# Changing a nanobody against a bacterial nucleotidyltransferase family protein

An aspartate jutting from a helix marked this site on a nucleotidyltransferase family protein from Alphaproteobacteria. In the starting nanobody's model, CDR3 ran past it, while CDR2 and the framework met neighboring helices and loops. All structures and binding effects here were predicted by computation, not measured in a lab.

Target sequence: MDQHLPALATASLAEQQQALAGIVLADPDLSAIVDLIADQDLPDGWLVAGAIYQTVWNRIAGHRRQTGIKDYDVIYFDPDTSYEAEDRVIRRMEAACRPLGLAVEVRNQARVHLWYEERFGFPIAPLTSSAESLLFYASTTHSVGVRRNAAGGLDMLAPYGLADVFAMHLRPNRLRPNGPSHDAKARRCLVTWPMLTVEWW

Starting nanobody: QVQLVEYGGGSVQAGGYLRLSCVASGSVSLIKAVGWYRQAPGKERELVASILSNGFTKYADSVKGRFTISRDNAKNTVYLQMNSLKPEDTAVYYCAALVLGLGGETYWGQGTQVTVSS

The two are predicted to dock like this:
Amino acid sequence: MDQHLPALATASLAEQQQALAGIVLADPDLSAIVDLIADQDLPDGWLVAGAIYQTVWNRIAGHRRQTGIKDYDVIYFDPDTSYEAEDRVIRRMEAACRPLGLAVEVRNQARVHLWYEERFGFPIAPLTSSAESLLFYASTTHSVGVRRNAAGGLDMLAPYGLADVFAMHLRPNRLRPNGPSHDAKARRCLVTWPMLTVEWW
Amino acid sequence: QVQLVEYGGGSVQAGGYLRLSCVASGSVSLIKAVGWYRQAPGKERELVASILSNGFTKYADSVKGRFTISRDNAKNTVYLQMNSLKPEDTAVYYCAALVLGLGGETYWGQGTQVTVSS
Repeated sequence: MDQHLPALATASLAEQQQALAGIVLADPDLSAIVDLIADQDLPDGWLVAGAIYQTVWNRIAGHRRQTGIKDYDVIYFDPDTSYEAEDRVIRRMEAACRPLGLAVEVRNQARVHLWYEERFGFPIAPLTSSAESLLFYASTTHSVGVRRNAAGGLDMLAPYGLADVFAMHLRPNRLRPNGPSHDAKARRCLVTWPMLTVEWW
Repeated sequence: QVQLVEYGGGSVQAGGYLRLSCVASGSVSLIKAVGWYRQAPGKERELVASILSNGFTKYADSVKGRFTISRDNAKNTVYLQMNSLKPEDTAVYYCAALVLGLGGETYWGQGTQVTVSS
């Protein structure tokens, strides 16, 4: 059991990032996907959110490493916003994930504004990068991303830090009207990780 | 490039066993994962089992406890040991390999028929 992980909630960001990198690189599924993102040369490509922090929570809770993990979220940024270009990327990534036995969700962040209003009820300006999209996730706890760097380690996105991930604390993102989305996702997470603490909207 | 060839298919009575082999050639050091898939007539291809280069294995629920995936690195071969075969296991079995370092592509074998009679 990884008894030191909850104590990292009060550690420096650098210590938290080192611990997260170790977890990601040791996990056979997370490491395979970050390698695949790099090998397919996805522009501004990142593994994000769910599978990352849920793997940390499984380690803290002593669960099997894939407990509650349904899919792996991949984002990228390509100014070709056509449906057909995104569909080709999605199908190529899905095909590559089949021998891994993993379900992947892939989205071009340059397209988010084209469907966001229909999904969430208000328009947004076009995003300028994958990193920008993480600023607006429904829970700030969920805003984490990783990718392979040229030196063989990981680059990370954590615009709201990693303390809440290691503390197993869900915090809403109040930059948008995220209440329904945050609260619904928190209720689902509590089924698998009942030791989570939640800041409700 | 990677080439995959399946061996070991055939006909067997229910309750019997078969061992399939997936022999890889070419850029075999770049293989990250090998999966066995099967496709019955009129059905979609489904994952049966997979093994990652670090030895981690996964199984479909319908085959857990009956099938075992394993790897012999010296022979560049992945095996599927199929015990307690049922008529429902009748299908063409394919191996597939994810290769990294060549653009993240999956390569497929041509398939081998497994027929389980009652």

Numbering runs sequentially along each chain, without an antibody scheme. Every change was made in the nanobody, and each candidate was compared with the parent sequence, meaning the best design up to that point.

## Candidate 1: K58→N, V99→R, T106→L

Predicted binding was sharply reduced, and no reliable complex emerged. K58 in CDR2 had formed a salt bridge with target D29 and a hydrogen bond to the backbone of target L100. Asparagine is shorter and uncharged, while leucine at 106 lacks the hydroxyl of threonine, which had bonded to target A95. V99 had only grazed the target. The three effects could not be separated.

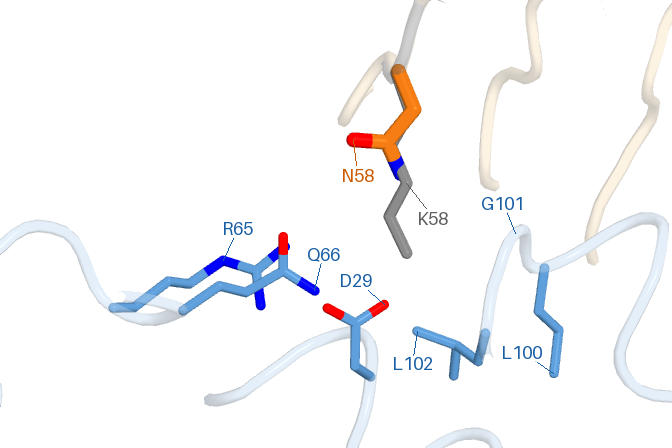
K58→N overlaid on the parent's pose near target D29, R65 and L100, with the old side chain gray, the new one orange and target residues blue. These views use one predicted model apiece and draw its polar contacts as dashes; the text goes by what most predictions agree on, which may be fewer bonds.

## Candidate 2: G35→A, F56→L, G103→I

These changes greatly reduced predicted binding and left the placement uncertain. The CDR3 backbone at G103 had hydrogen-bonded to target D39 and R92, and a branched isoleucine may have disturbed that arrangement. However, F56 had also rested against target P28 and R65, and G35 had brushed target P99, so their replacements may have contributed.

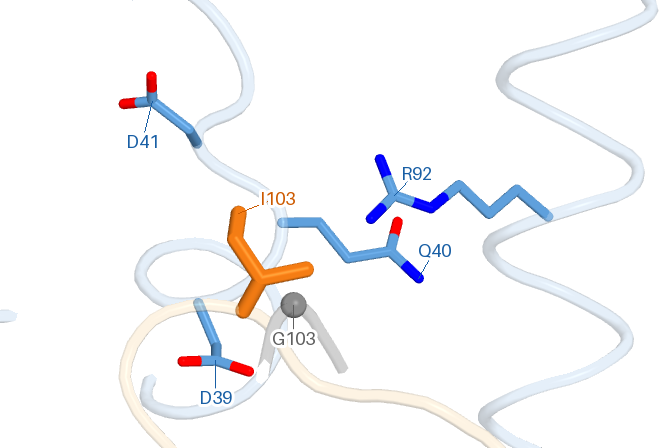
G103→I overlaid on the parent's pose beside target D39, Q40 and R92.

## Candidate 3: L52→I, L100→A, L102→Y

The result was a large reduction in predicted binding, with no dependable pose. Nanobody L100 had lain against target L36 and D39, and alanine offers much less surface for such packing. The other changes reshaped the side chain touching target P28 and put a ring at nanobody position 102, on the edge of the contact. None was isolated.

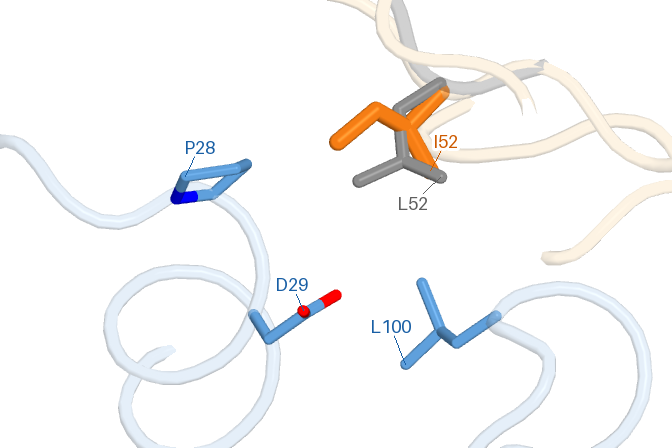
L52→I overlaid on the parent's pose near target P28, D29 and L100.

## Candidate 4: L52→Y, F56→S, T106→F

Predicted binding improved, and this candidate became the parent sequence. Y52 kept the contact with target P28 and also reached target L100. S56 stayed on P28, giving up target R65 for a hydrogen bond to the backbone of target A26. F106 lost threonine's bond to target A95 but covered target P99 and L100.

Aromatic rings pack well against proline and leucine, which may explain the gain, though no single change could be credited. The pose also shifted, moving framework Y37 from target R98 to P99 and bringing nanobody K32 near the like charge of target R148.

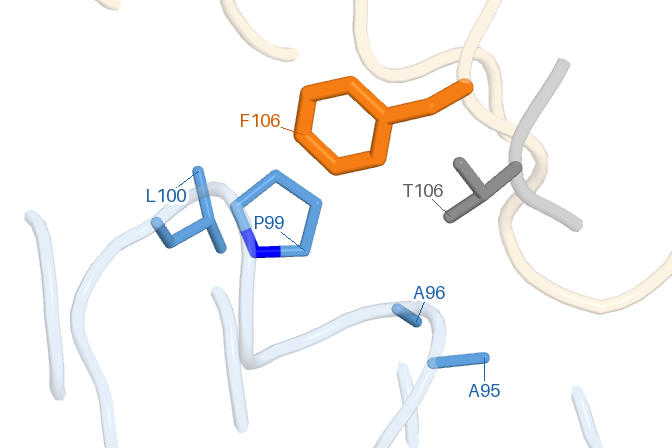
T106→F beside target A95, A96, P99 and L100.

## Candidate 5: S56→T, K58→N, L98→R

With these three, predicted binding was heavily reduced and no pose could be trusted. Asparagine again removed the charge that paired K58 with target D29. Nanobody L98 had lightly touched target L36 and L100, an oily setting for arginine. Either could have outweighed the added methyl at 56.

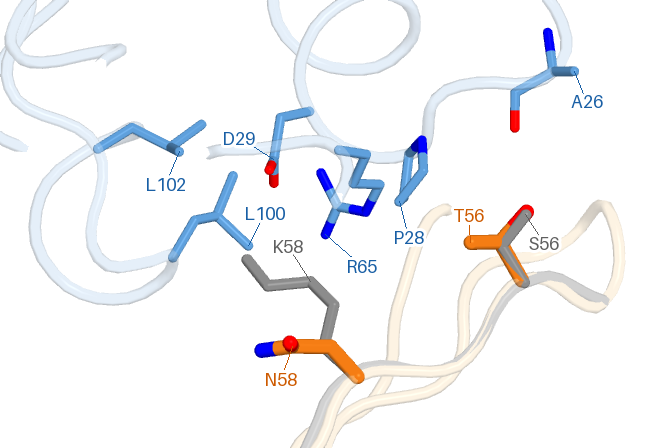
K58→N and S56→T overlaid on the parent's pose near target A26, P28, D29 and L100.

## Candidate 6: N54→E

This single CDR2 change reduced predicted binding. N54 had hydrogen-bonded to the backbone of target L25, whereas glutamate, whose charged side chain cannot donate such a bond, merely skimmed target P28. Bonds from S56 to target A26 and from nanobody L102 to target R92 also disappeared. A new bond between Y52 and target D29, plus some extra packing, apparently did not compensate.

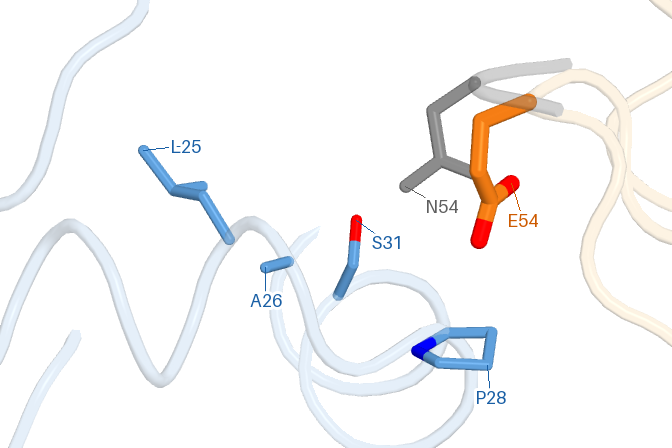
N54→E near target L25, A26, P28 and S31.

## Candidate 7: F106→I

Isoleucine reduced predicted binding severely, leaving no credible complex. F106 had spread over target P99 and L100. Isoleucine is also hydrophobic, but smaller and branched close to the backbone, so in this parent shape probably mattered more than greasiness alone.

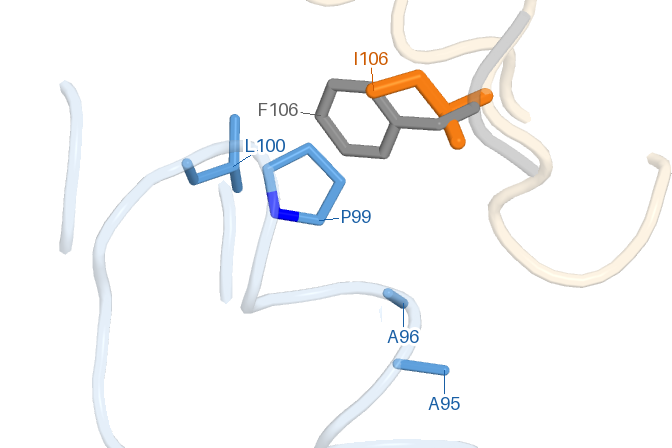
F106→I beside target A95, A96, P99 and L100.

## Candidate 8: V28→I, G101→R, F106→T

Predicted binding was much reduced, and the nanobody had no clear position on the target. The ring over target P99 and L100 was gone, and a bulky arginine replaced nanobody G101, whose backbone had bonded to target D39. Offering that aspartate a positive charge did not rescue the combination. V28 in CDR1 had made no lasting contact.

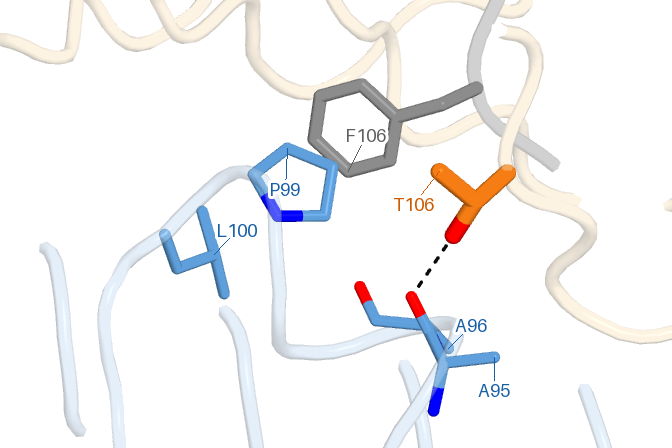
F106→T near target A95, A96, P99 and L100.

## Candidate 9: G101→A, G103→M, F106→L

A steep reduction in predicted binding followed, without a reliable pose. Both nanobody glycines had presented their backbone to target D39, and G103 also to Q40. Glycine permits bends that other residues resist, so adding side chains may have distorted the loop. Losing the F106 ring was an equally plausible cause.

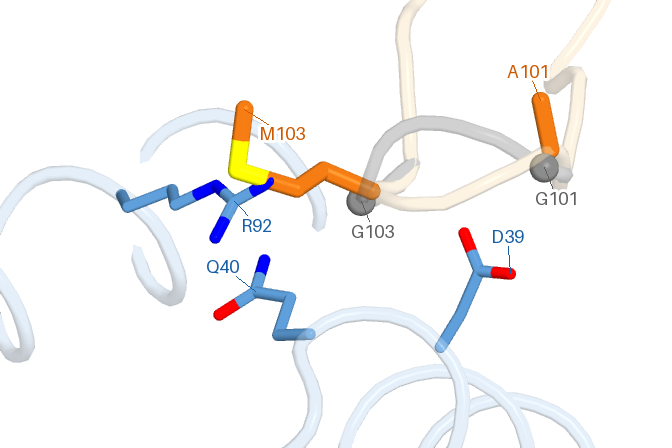
G103→M and G101→A overlaid on the parent's pose beside target D39, Q40 and R92.

## Candidate 10: L102→N

Asparagine improved predicted binding and was carried into the parent sequence. This CDR3 residue made the same backbone hydrogen bonds to target D39 and R92 before and after, and elsewhere K58 gained packing against target D29. The contacts offered little explanation, although a small polar residue may suit this turn among charged neighbors better than leucine.

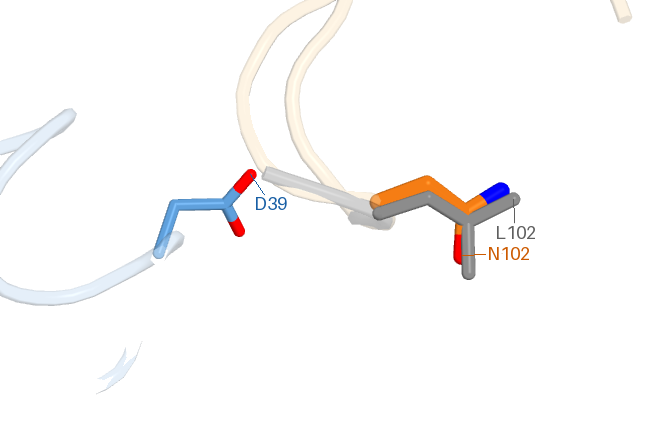
L102→N next to target D39.

## Candidate 11: S56→L, K58→I, N102→Y

Together these greatly reduced predicted binding, and the placement became uncertain. Isoleucine could supply neither K58's salt bridge to target D29 nor its side-chain bond to target L100. Larger groups also arrived at 56, beside target P28, and in the CDR3 turn, so the lysine's loss was only one suspect.

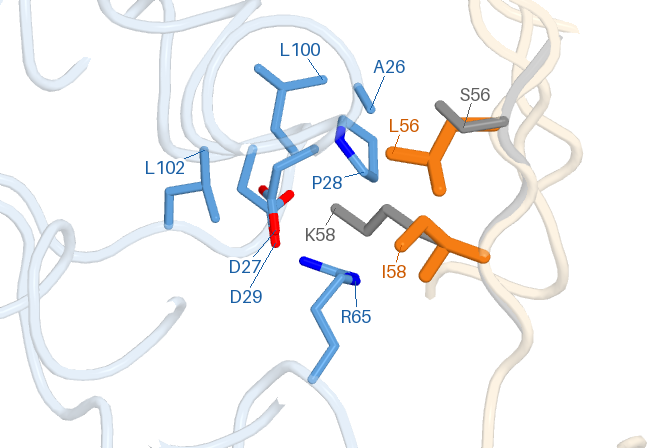
K58→I and S56→L overlaid on the parent's pose near target P28, D29, R65 and L100.

## Candidate 12: F106→T

On its own, threonine strongly reduced predicted binding. It kept the contact with target P99 and regained the bond to target A95, but no longer reached target L100. Y37 returned to target R98 and S50 bonded to the backbone of target P99, while N54 lost its bond to target L25. In this parent, the new bonds seemingly could not make up for the lost ring and CDR2 contact.

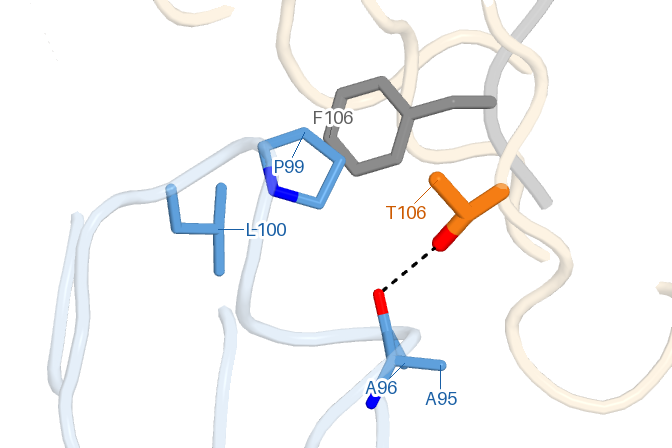
F106→T against target A95, A96, P99 and L100.

## Candidate 13: G104→S

Predicted binding was drastically reduced, with no trustworthy complex. The backbone of G104 had hydrogen-bonded to target D39. Since even a small side chain had this effect, the loop probably needed either glycine's backbone freedom or its lack of bulk.

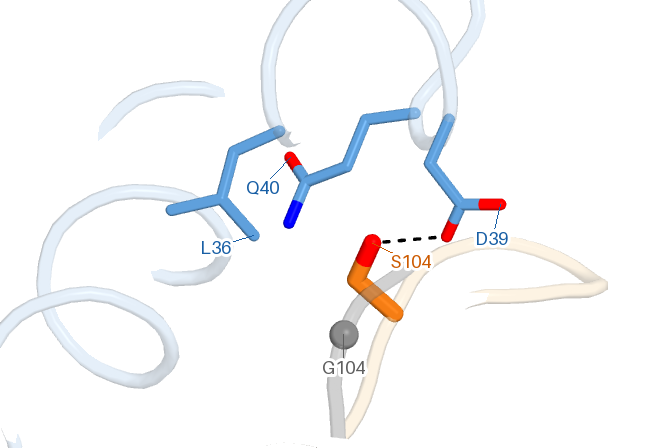
G104→S near target L36, D39 and Q40.

## Candidate 14: V28→F, N54→E, F106→T

This combination improved predicted binding and became the parent sequence. The pose shifted, and T106 now bonded to the backbone of target A96 while packing against A96 and P99. Y37 settled on target R98, S50 bonded to target P99, and K32 moved away from target R148. E54 lost asparagine's bond to target L25 and only brushed P28.

N54→E and F106→T had each reduced predicted binding alone, and F28 made no persistent target contact. The phenylalanine might have acted indirectly through CDR1, but it was never tested alone, and the contacts did not explain the reversal.

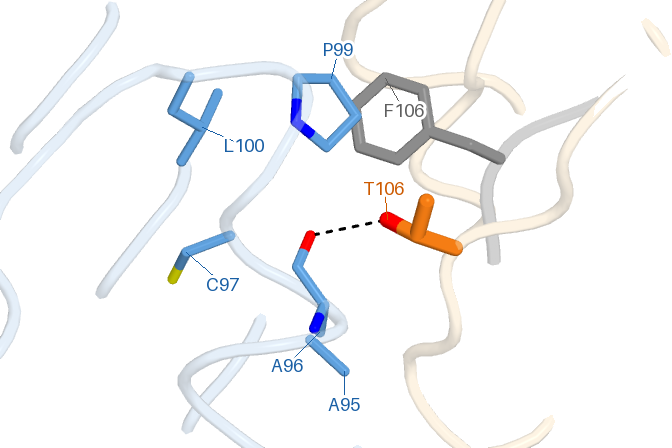
F106→T among target A95, A96, C97, P99 and L100.

## Candidate 15: Y52→L

Returning to leucine reduced predicted binding. It still touched target P28 and L100, but lost tyrosine's packing and hydrogen bond with target D29. K32 also lost its links to target S31 and D35, and K58 came near the like charge of target R65. Tyrosine seemed to fit because its ring covered the nonpolar patch while its hydroxyl could reach the aspartate.

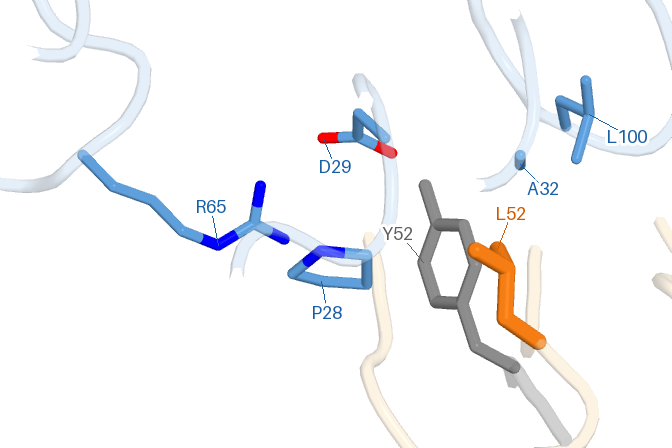
Y52→L near target P28, D29, A32 and L100.

## Candidate 16: L98→R

Arginine caused a large reduction in predicted binding, and no dependable pose remained. Nanobody L98 had nestled against target A96 and L100. A long, charged side chain was probably hard to accommodate on that hydrophobic surface, especially with target R98 nearby.

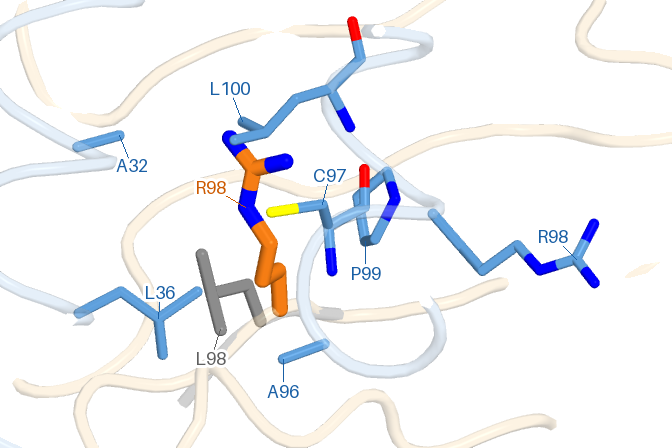
L98→R overlaid on the parent's pose among target L36, A96, R98, P99 and L100.

## Candidate 17: Y52→R, E54→N, E105→K

Predicted binding was reduced. R52 formed a salt bridge with target D29 and bonded to the backbone of target L100, but K58 lost those same interactions, so the arginine appeared simply to displace it. R52 also sat close to positively charged target R65. N54 packed against target P28, while the charge reversal at 105 removed a salt bridge with target R92. The blame could not be apportioned.

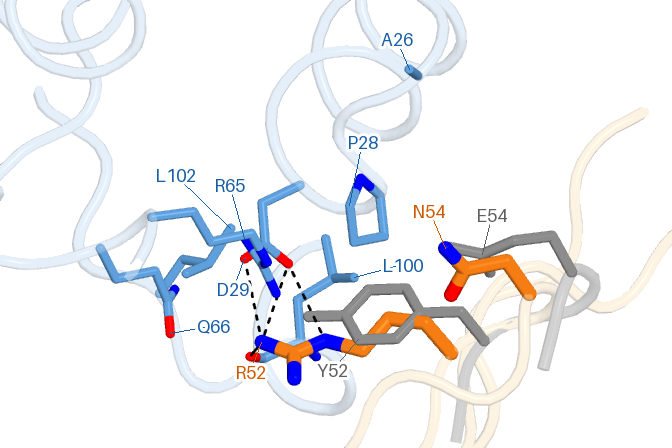
Y52→R and E54→N near target P28, D29, R65 and L100.

## Candidate 18: K32→T

This CDR1 change sharply reduced predicted binding. K32 had bonded to target S31, packed on target A32 and formed a salt bridge with target D35, whereas the short, neutral threonine held no lasting contact. CDR3 also lost backbone bonds from N102 to target D39 and from G104 to target Q40, suggesting that the lysine helped seat the wider interface.

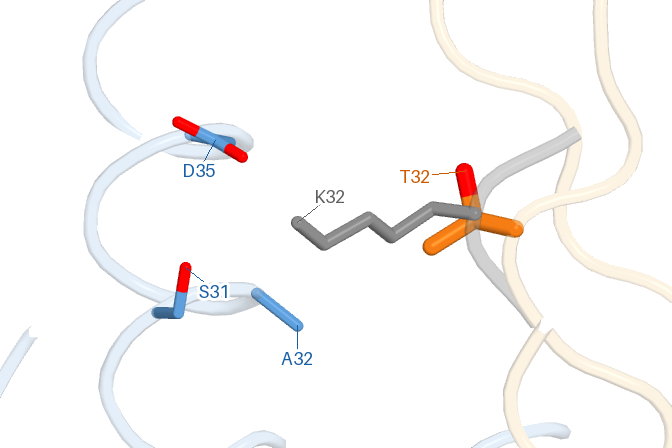
K32→T beside target S31, A32 and D35.

## The resulting design

Candidate 14 was the best overall, with a confidently modelled interface and much improved predicted binding relative to the start. It carried V28→F, L52→Y, N54→E, F56→S and L102→N, with position 106 back at its original threonine.

Final nanobody: QVQLVEYGGGSVQAGGYLRLSCVASGSFSLIKAVGWYRQAPGKERELVASIYSEGSTKYADSVKGRFTISRDNAKNTVYLQMNSLKPEDTAVYYCAALVLGNGGETYWGQGTQVTVSS

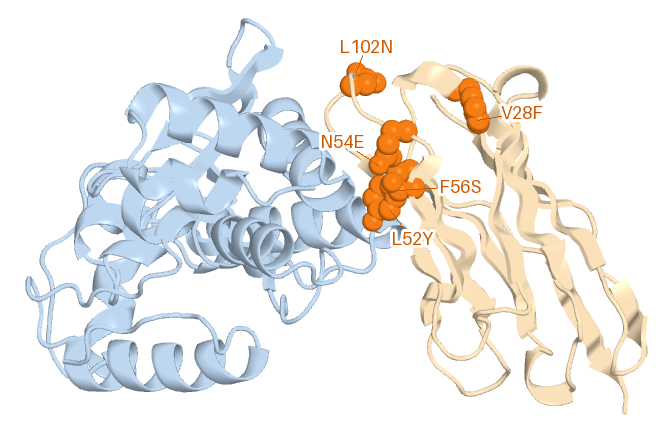
The whole final complex, with the target pale blue, the nanobody pale orange and side chains that differ from the start as orange spheres.

## What this target wants from a binder

Around target D39, Q40 and R92, the predictions favored hydrogen bonds from the backbone of a glycine-rich loop. Nanobody positions 101 to 104 provided them, with asparagine preferred to leucine at 102. Glycine at 104 had direct support, while those at 101 and 103 were only replaced in combinations.

The nonpolar surface of target L36, A96, P99 and L100 suited leucines at nanobody positions 98 and 100, with framework Y37 and W108 resting on target R98 alongside. Tyrosine at 52 linked target L100 to P28 and D29. Position 106 depended on context: phenylalanine beat isoleucine and threonine in single changes, yet threonine served in the final pose.

The favored charges were K32 facing target D35, K58 facing target D29 and E105 facing target R92, though only K32 was tested alone. The predictions argued against adding side chains to the loop's glycines, placing arginine at nanobody position 98, swapping either lysine for a shorter neutral residue, or crowding another positive charge near target R65.